# Side-chain changes at the interface of a minibinder and a DUF3168 protein

The target is a DUF3168 domain-containing protein from Burkholderiales, or possibly one domain of it: MTNKTDVALVIVNKLKALVTGGDGKARIYRNTFPQLPALPVWPSIRYTFVSTSPNLDICGDGGPETADYRVQIDVVDLESKGPTAFATLGDSVRTAMRDLLPLYVWEGEFDDFDAETKTNRLSLDYVVYLSTP

The starting design is a helical minibinder of 88 residues: SRREELRELVGEQTKRYLRFHGVEDEDFQEKIVRLVYEATRKRLEKIVKKYAEKDEESDREFKRNVARLLLKALETKRFRKLIKEYLQ

The two are predicted to dock like this:
């Protein structure tokens, strides 16, 4: 039986290498990036379990109760590093996620820019299908 | 065709589930894919018919419903037992 904690653990373990700096600290966070006393060091990844939706049973046969777990992965880096570096990081995260999750559908992605921090953000949306506890 | 996409999707998603649970042997993976497909064939055909249109929303719903069905099948006592015995 796979639960949300198991998924969170595999996400952290797989992606941390992409955002581990010279200090040896992985810049991967759940829900929020660090704020005070210091701004995050970039690049950084955030993962969020955005919502849980009970599964609509189309088959009506037995088996465990299940739910759709929406997971968003945010990849953030300084614009000043240039678009090629950010594209490479984004591709690495997409590749890492492709074979990482159990049953899932990729729901899409979007890009953004934060003028205050001068950072680019790539947001990847997935729905993971898990049995409920 | 949607049917060809179905076979590929069932294989892909089932193998992801198996790899996530530590099943790395490709021959065993293919065995489970065949068994899951046969166990869910009738319900998979209903999904194919319901989401036959080739627009983006239909494609998303097709993939979502296949994934949901595969989860229910793979989490049954039958398939959990097969996977557990393999891992022992």

The site centres on a target loop running from D99 to L103. Around it lie helical residues D6, V7, V10 and R98, and a strand surface that includes T66, D68, Y104, V105, E107 and Y129 to S131. The binder approaches mainly through its helices 1 and 3.

All structures and binding outcomes here come from prediction, not experiment. Each step makes one change to the template, meaning the best design so far, and is judged against it.

## Around the target's L103 and Y104

The first step is Q13F, in binder helix 1, where the glutamine hydrogen-bonds to the backbone of target Y104. The variant's predicted binding falls far short of the template's. No reliable bound arrangement emerges, so new contacts cannot be described. Phenylalanine cannot supply the hydrogen bond, and its ring may be too bulky so close to the backbone. Q13 stays.

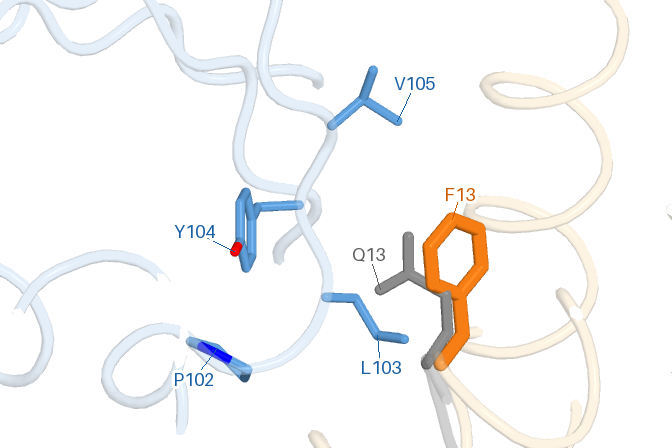
Q13F beside target P102, L103, Y104 and V105, with the old side chain in gray, the new one in orange and target residues in blue. Each close-up shows one of several predicted models, with close polar atoms joined by dashes; some don't hold up in repeat predictions, and the text doesn't count them.

R16Y changes a residue about one helical turn along. The arginine lies against target P102 and Y104 and hydrogen-bonds to Y104 and the backbone of R98. The binder bearing R16Y is predicted to engage the target much less tightly than the template does, and its placement is uncertain. A rigid ring may not fit where a flexible chain could bend along the loop. The change is dropped.

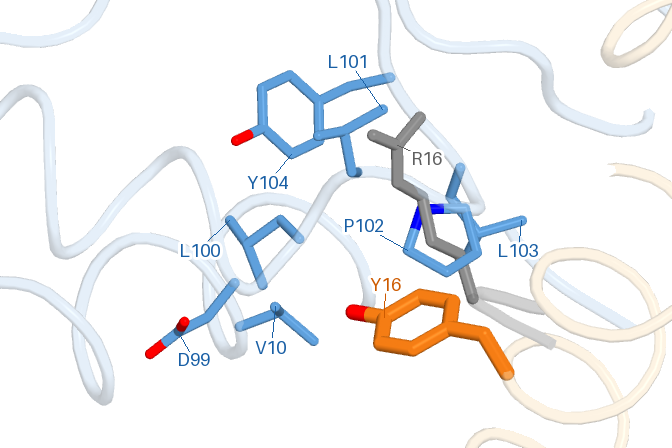
R16Y beside the target stretch from D99 to Y104.

In helix 3, L71M replaces a leucine nestled among target T66, L103, Y129 and L130. The variant's computed affinity, set against the template's, comes out far behind, with no dependable model of the complex. Methionine is also hydrophobic, so the result suggests that this patch selects for the compact, branched shape of leucine. L71 is retained.

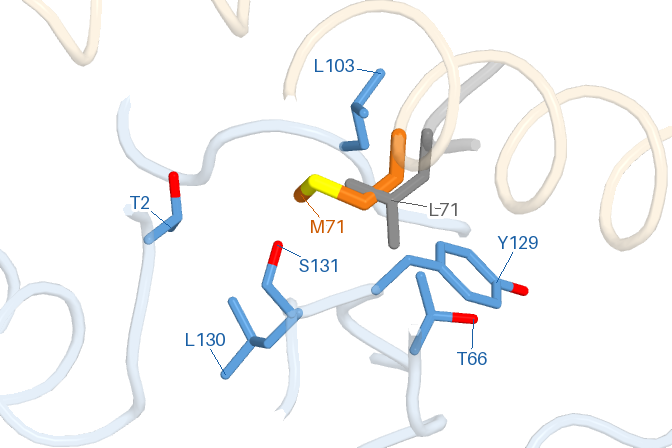
L71M among target T66, L103, Y129 and L130.

## Between the target's N-terminal helix and P102

Binder F20, in helix 1, rests against target T2, D6, V10 and P102, and the next step is F20T. The variant's predicted binding underperforms the template's by a wide margin, and the binder finds no well-defined position. Threonine is probably too short to span the gap between the target's helix and loop. The template is unchanged.

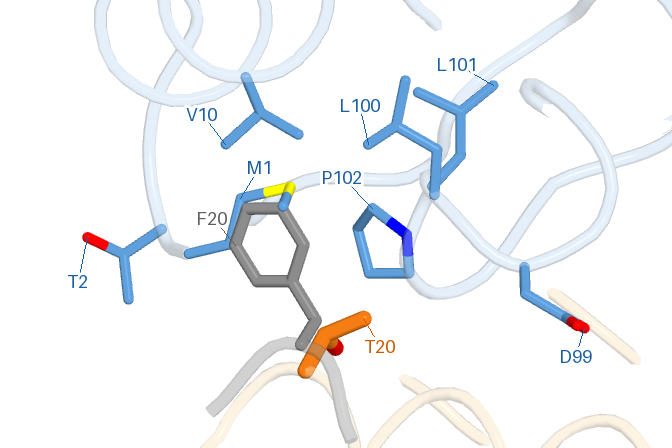
F20T near target T2, V10 and P102.

F20E puts a longer, charged side chain in place of the same ring. The binder bearing it is expected to engage the target far less tightly than the template does. Again there is no trustworthy complex to inspect. A carboxylate would plausibly be a poor partner for target V10 and P102, and would sit near the acidic D6. F20 stays.

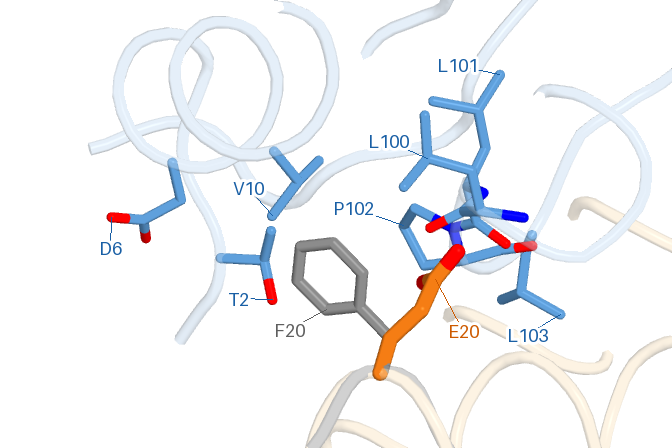
F20E, laid onto the earlier design's pose, near target T2, D6, V10 and P102.

R16N exchanges the arginine that touches target R98, P102 and Y104 for a short, neutral amide. The variant's computed affinity comes out ahead of the template's. N16 keeps only the contact with P102, and binder R19 loses its salt bridge to target D99. Elsewhere, binder F20 gains target V7, while binder E75 meets target M1 and hydrogen-bonds to S131. The smaller residue may let the binder settle differently, although its own contacts do not explain the gain. R16N joins the template.

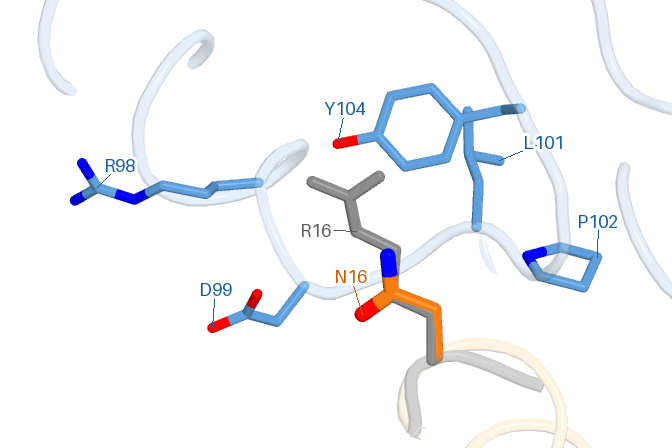
R16N beside target R98, D99, P102 and Y104.

## Helix 3 near the target's S131 and L103

E75F alters the helix 3 glutamate that now touches target M1 and hydrogen-bonds to S131. The variant's predicted binding is far poorer than the template's. F75 lies against target P64 and S131 but cannot make the hydrogen bond. Binder F20 and H21 also lose target T2, and binder R80 loses M1. The ring may displace the binder from the target's N-terminus, suggesting that this edge suits a flexible, polar residue. E75 is kept.

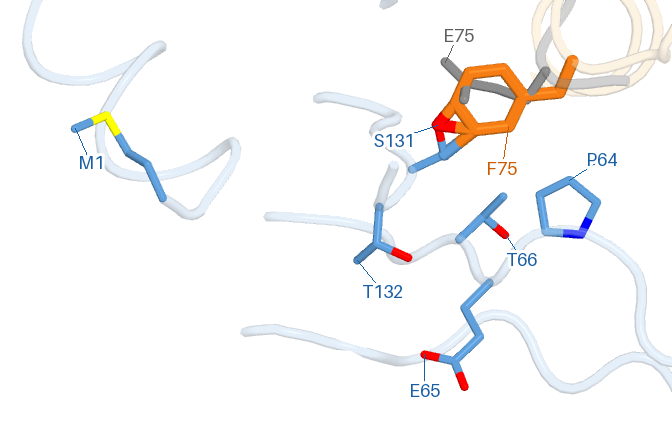
E75F near target M1, P64 and S131.

L70T changes a helix 3 leucine that leans against target L103. The binder bearing L70T is predicted to hold the target much less tightly than the template does, and it cannot be placed with confidence. Threonine offers less nonpolar surface and is less favorable in a helix, so either the contact or the helix presenting it could suffer. L70 remains.

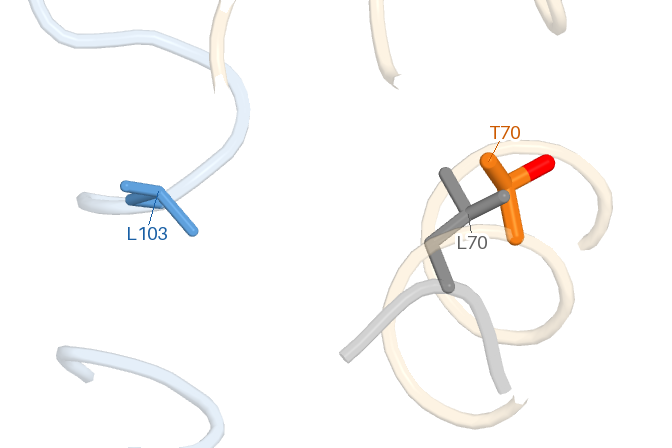
L70T beside target L103.

## The target's V7 and V10

F20W enlarges the binder ring that now touches target T2, D6, V7, V10 and P102. The variant's modelled affinity, set against the template's, comes out ahead. W20 keeps D6, V7, V10 and P102 but leaves T2, and binder Q13 gains contact with target L103. Binder H21 loses its hydrogen bond to T2, while binder E75 gives up M1 and touches S131 without a hydrogen bond.

The broader indole probably covers the nonpolar surface between helix and loop more fully, which fits the poor results for threonine and glutamate. F20W is carried forward alongside R16N.

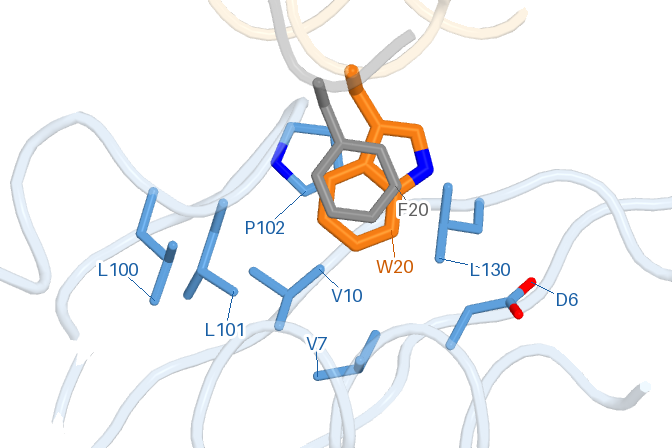
F20W against target D6, V7, V10 and P102.

## The strand surface and the rim

R68T changes a binder arginine in helix 3 that forms a salt bridge with the target's D68 and lies against its Y129. The variant's predicted binding trails the template's badly. Binder T68 still touches Y129, but the salt bridge is gone, as is the one between binder R64 and target E107. Touching the tyrosine is evidently not enough, and reach and positive charge probably matter on this acidic surface. The arginine stays.

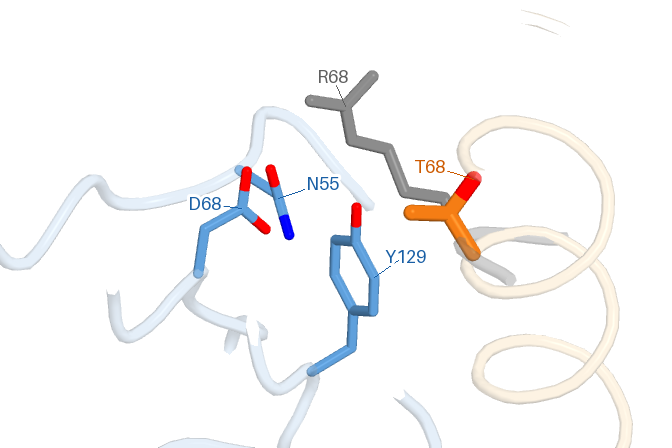
Binder R68T near target N55, D68 and Y129.

T76I falls in the binder loop after helix 3, where the threonine has no lasting contact with the target. The binder bearing T76I is predicted to engage the target about as tightly as the template does. I76 makes no lasting contact either, although binder E75 regains its hydrogen bond to target S131. The added nonpolar surface seems to have no partner, and the change is not adopted.

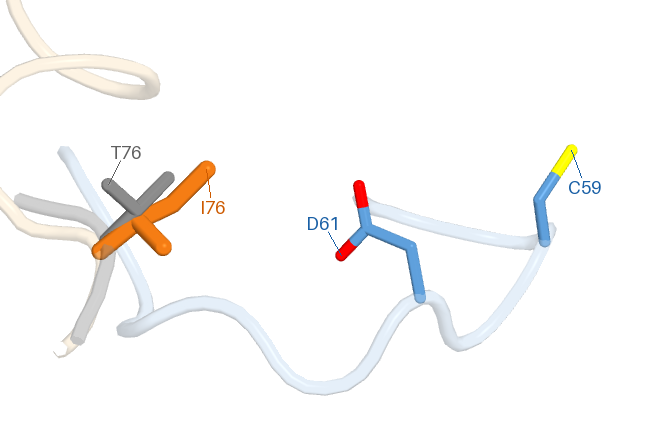
T76I with target C59 and D61.

## The loop from the target's R98 to Y104

N16D gives a negative charge to the binder residue that touches target P102, with almost no change in size. The variant's computed affinity comes out far behind the template's. D16 touches target Y104 and sits close to the like-charged D99. Binder R19 gains contact with D99, and binder W20 reaches and hydrogen-bonds to target T2, but binder Q13 loses its bond to the Y104 backbone and binder E75 leaves S131. Repulsion from D99 is the likely cause, perhaps by shifting helix 1. N16 is retained.

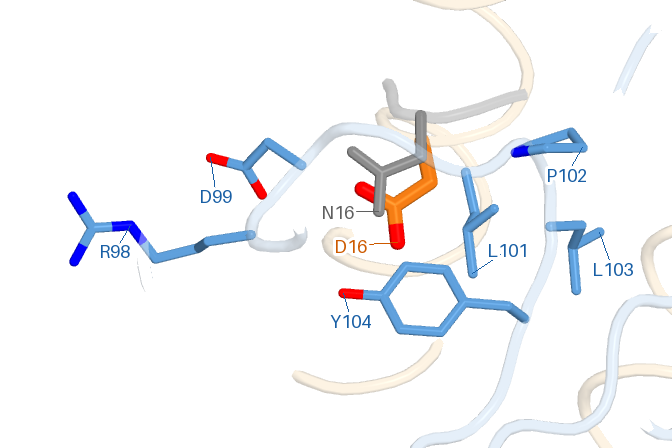
N16D near target D99, P102 and Y104.

N16R replaces the same asparagine beside target P102 with the original arginine, now in the presence of W20. The variant's predicted binding parallels the template's. R16 touches P102 and Y104 and hydrogen-bonds to the backbone of target R98, and both it and binder R19 form salt bridges with D99. These extra contacts bring no clear benefit, perhaps because ordering long, solvated side chains has a cost. The earlier advantage of asparagine thus appears to depend on the rest of the design. The template keeps N16.

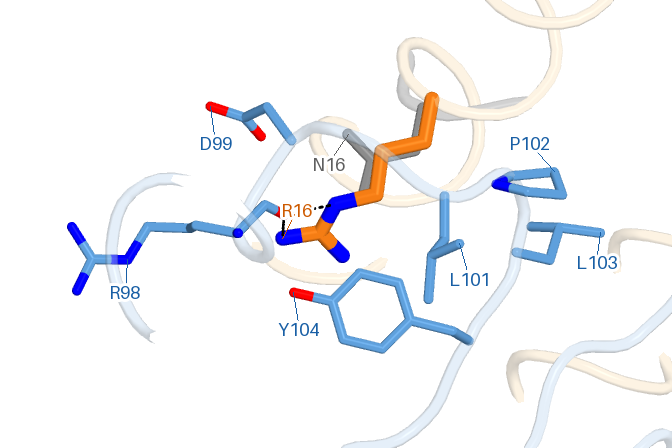
N16R near target R98, D99, P102 and Y104.

Q13F is next tried in the template carrying N16 and W20, where the glutamine touches target L103 as well as bonding to the Y104 backbone. The binder bearing Q13F is expected to engage the target far less tightly than the template does. As before, no credible complex is obtained, so the difficulty probably lies with the ring at this position, whichever template carries it. Q13 stays.

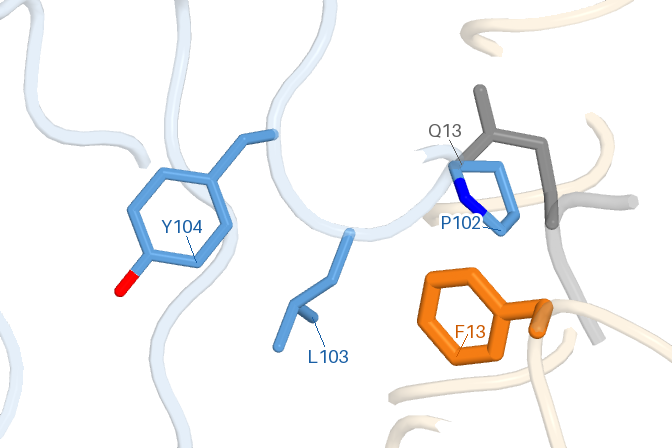
Q13F beside target P102, L103 and Y104.

Q13M replaces that glutamine, with the same two target partners, by a flexible nonpolar residue of similar length. The variant's modelled affinity, set against the template's, comes out behind. M13 keeps the contact with L103 but loses the hydrogen bond. Since methionine costs less than phenylalanine, the likely reading is that the backbone bond matters and that rigid bulk adds a further penalty. The change is not kept.

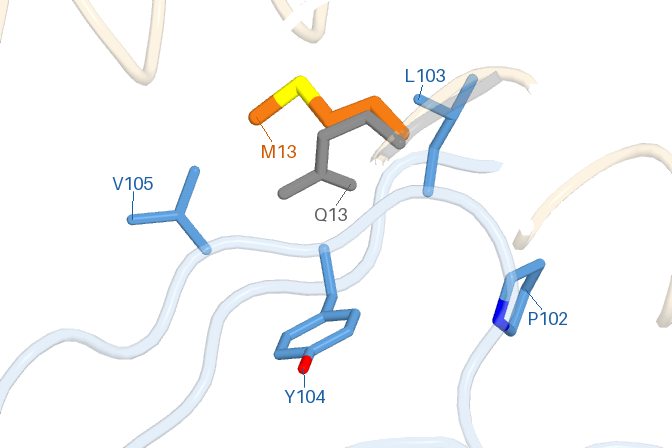
Q13M beside target P102, L103, Y104 and V105.

## The target's V105 and the periphery

K63G removes a helix 3 side chain that lies against target V105. The variant's predicted binding underperforms the template's. G63 only grazes V105, and binder E75 trades its close packing with target S131 for a hydrogen bond. The lysine's methylene groups probably serve as a nonpolar contact, and glycine may also loosen the helix. K63 is retained.

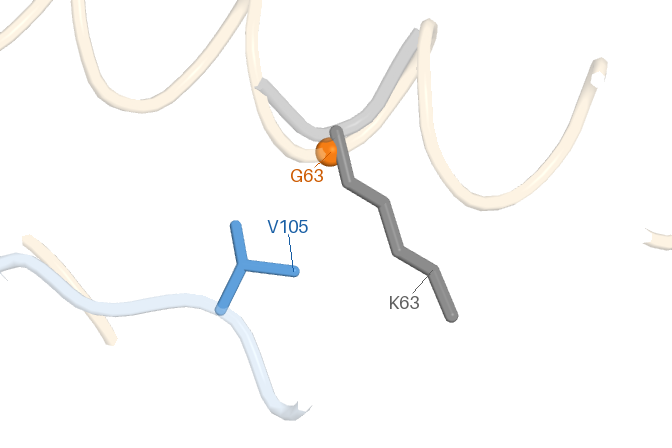
K63G beside target V105.

T76S trims a methyl group from the binder's loop threonine, which has no persistent target partner. The binder bearing T76S is predicted to engage the target about as tightly as the template does. S76 also stays out of steady contact, and binder E75 again hydrogen-bonds to target S131. As with isoleucine, that bond brings no evident gain, and the position appears tolerant. The template is unchanged.

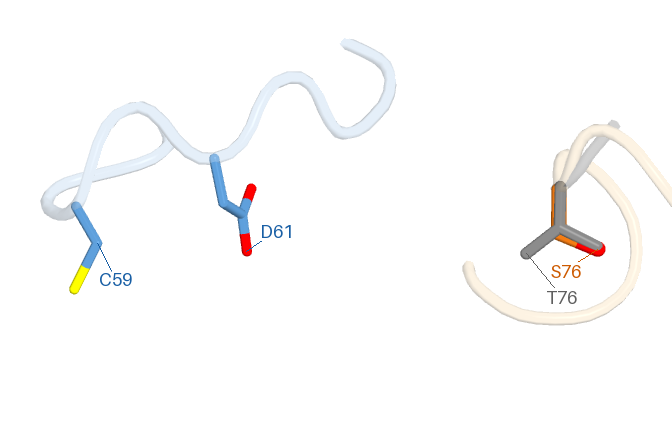
T76S with target C59 and D61.

K77H lies in binder helix 4, where the lysine makes no sustained contact with the target. The variant's computed affinity comes out roughly even with the template's. H77 makes none either, which probably explains why altering its shape and charge matters so little. K77 stays.

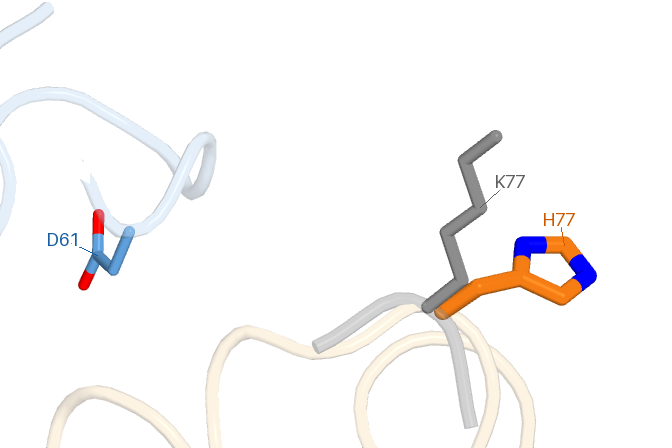
K77H with target D61.

## What the target asks of a binder

The best design carries R16N and F20W. It has a confidently modelled interface and is predicted to bind far better than the starting design: SRREELRELVGEQTKNYLRWHGVEDEDFQEKIVRLVYEATRKRLEKIVKKYAEKDEESDREFKRNVARLLLKALETKRFRKLIKEYLQ

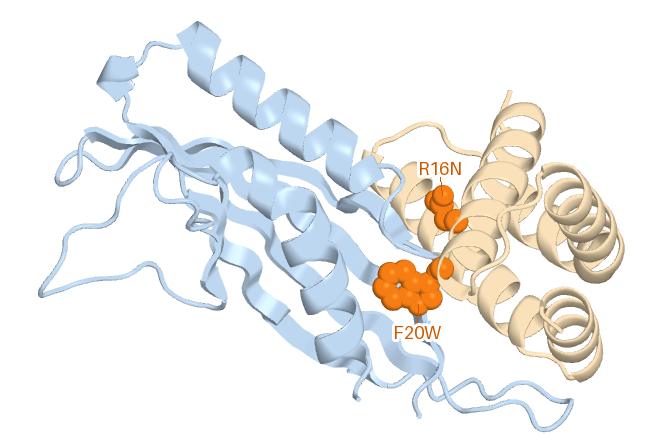
The final complex, with the target in pale blue, the binder in pale orange and the side chains that differ from the start as orange spheres.

In binder helix 1, the predictions favor a large aromatic residue at position 20, with tryptophan the best of those tried, against target D6, V7, V10 and P102. They favor glutamine at 13, where it can bond to the backbone of target Y104. Position 16 accepts asparagine or arginine once W20 is present.

In binder helix 3, they favor leucines at 70 and 71 around target L103, arginine at 68 opposite the target's D68, lysine at 63 against target V105, and glutamate over phenylalanine at 75. Binder Y17, R64, A67 and K72 also meet the target, at L103, E107, Y129 and D57 respectively, but are untested. Binder positions 76 and 77 appear to offer little.

The predictions disfavor acidic residues at binder positions 16 and 20, near target D99 and D6, and aromatic rings at 13, 16 and 75. They also argue against shortening the side chains at 20, 63, 68 and 70, and against even a conservative exchange to methionine at 13 or 71.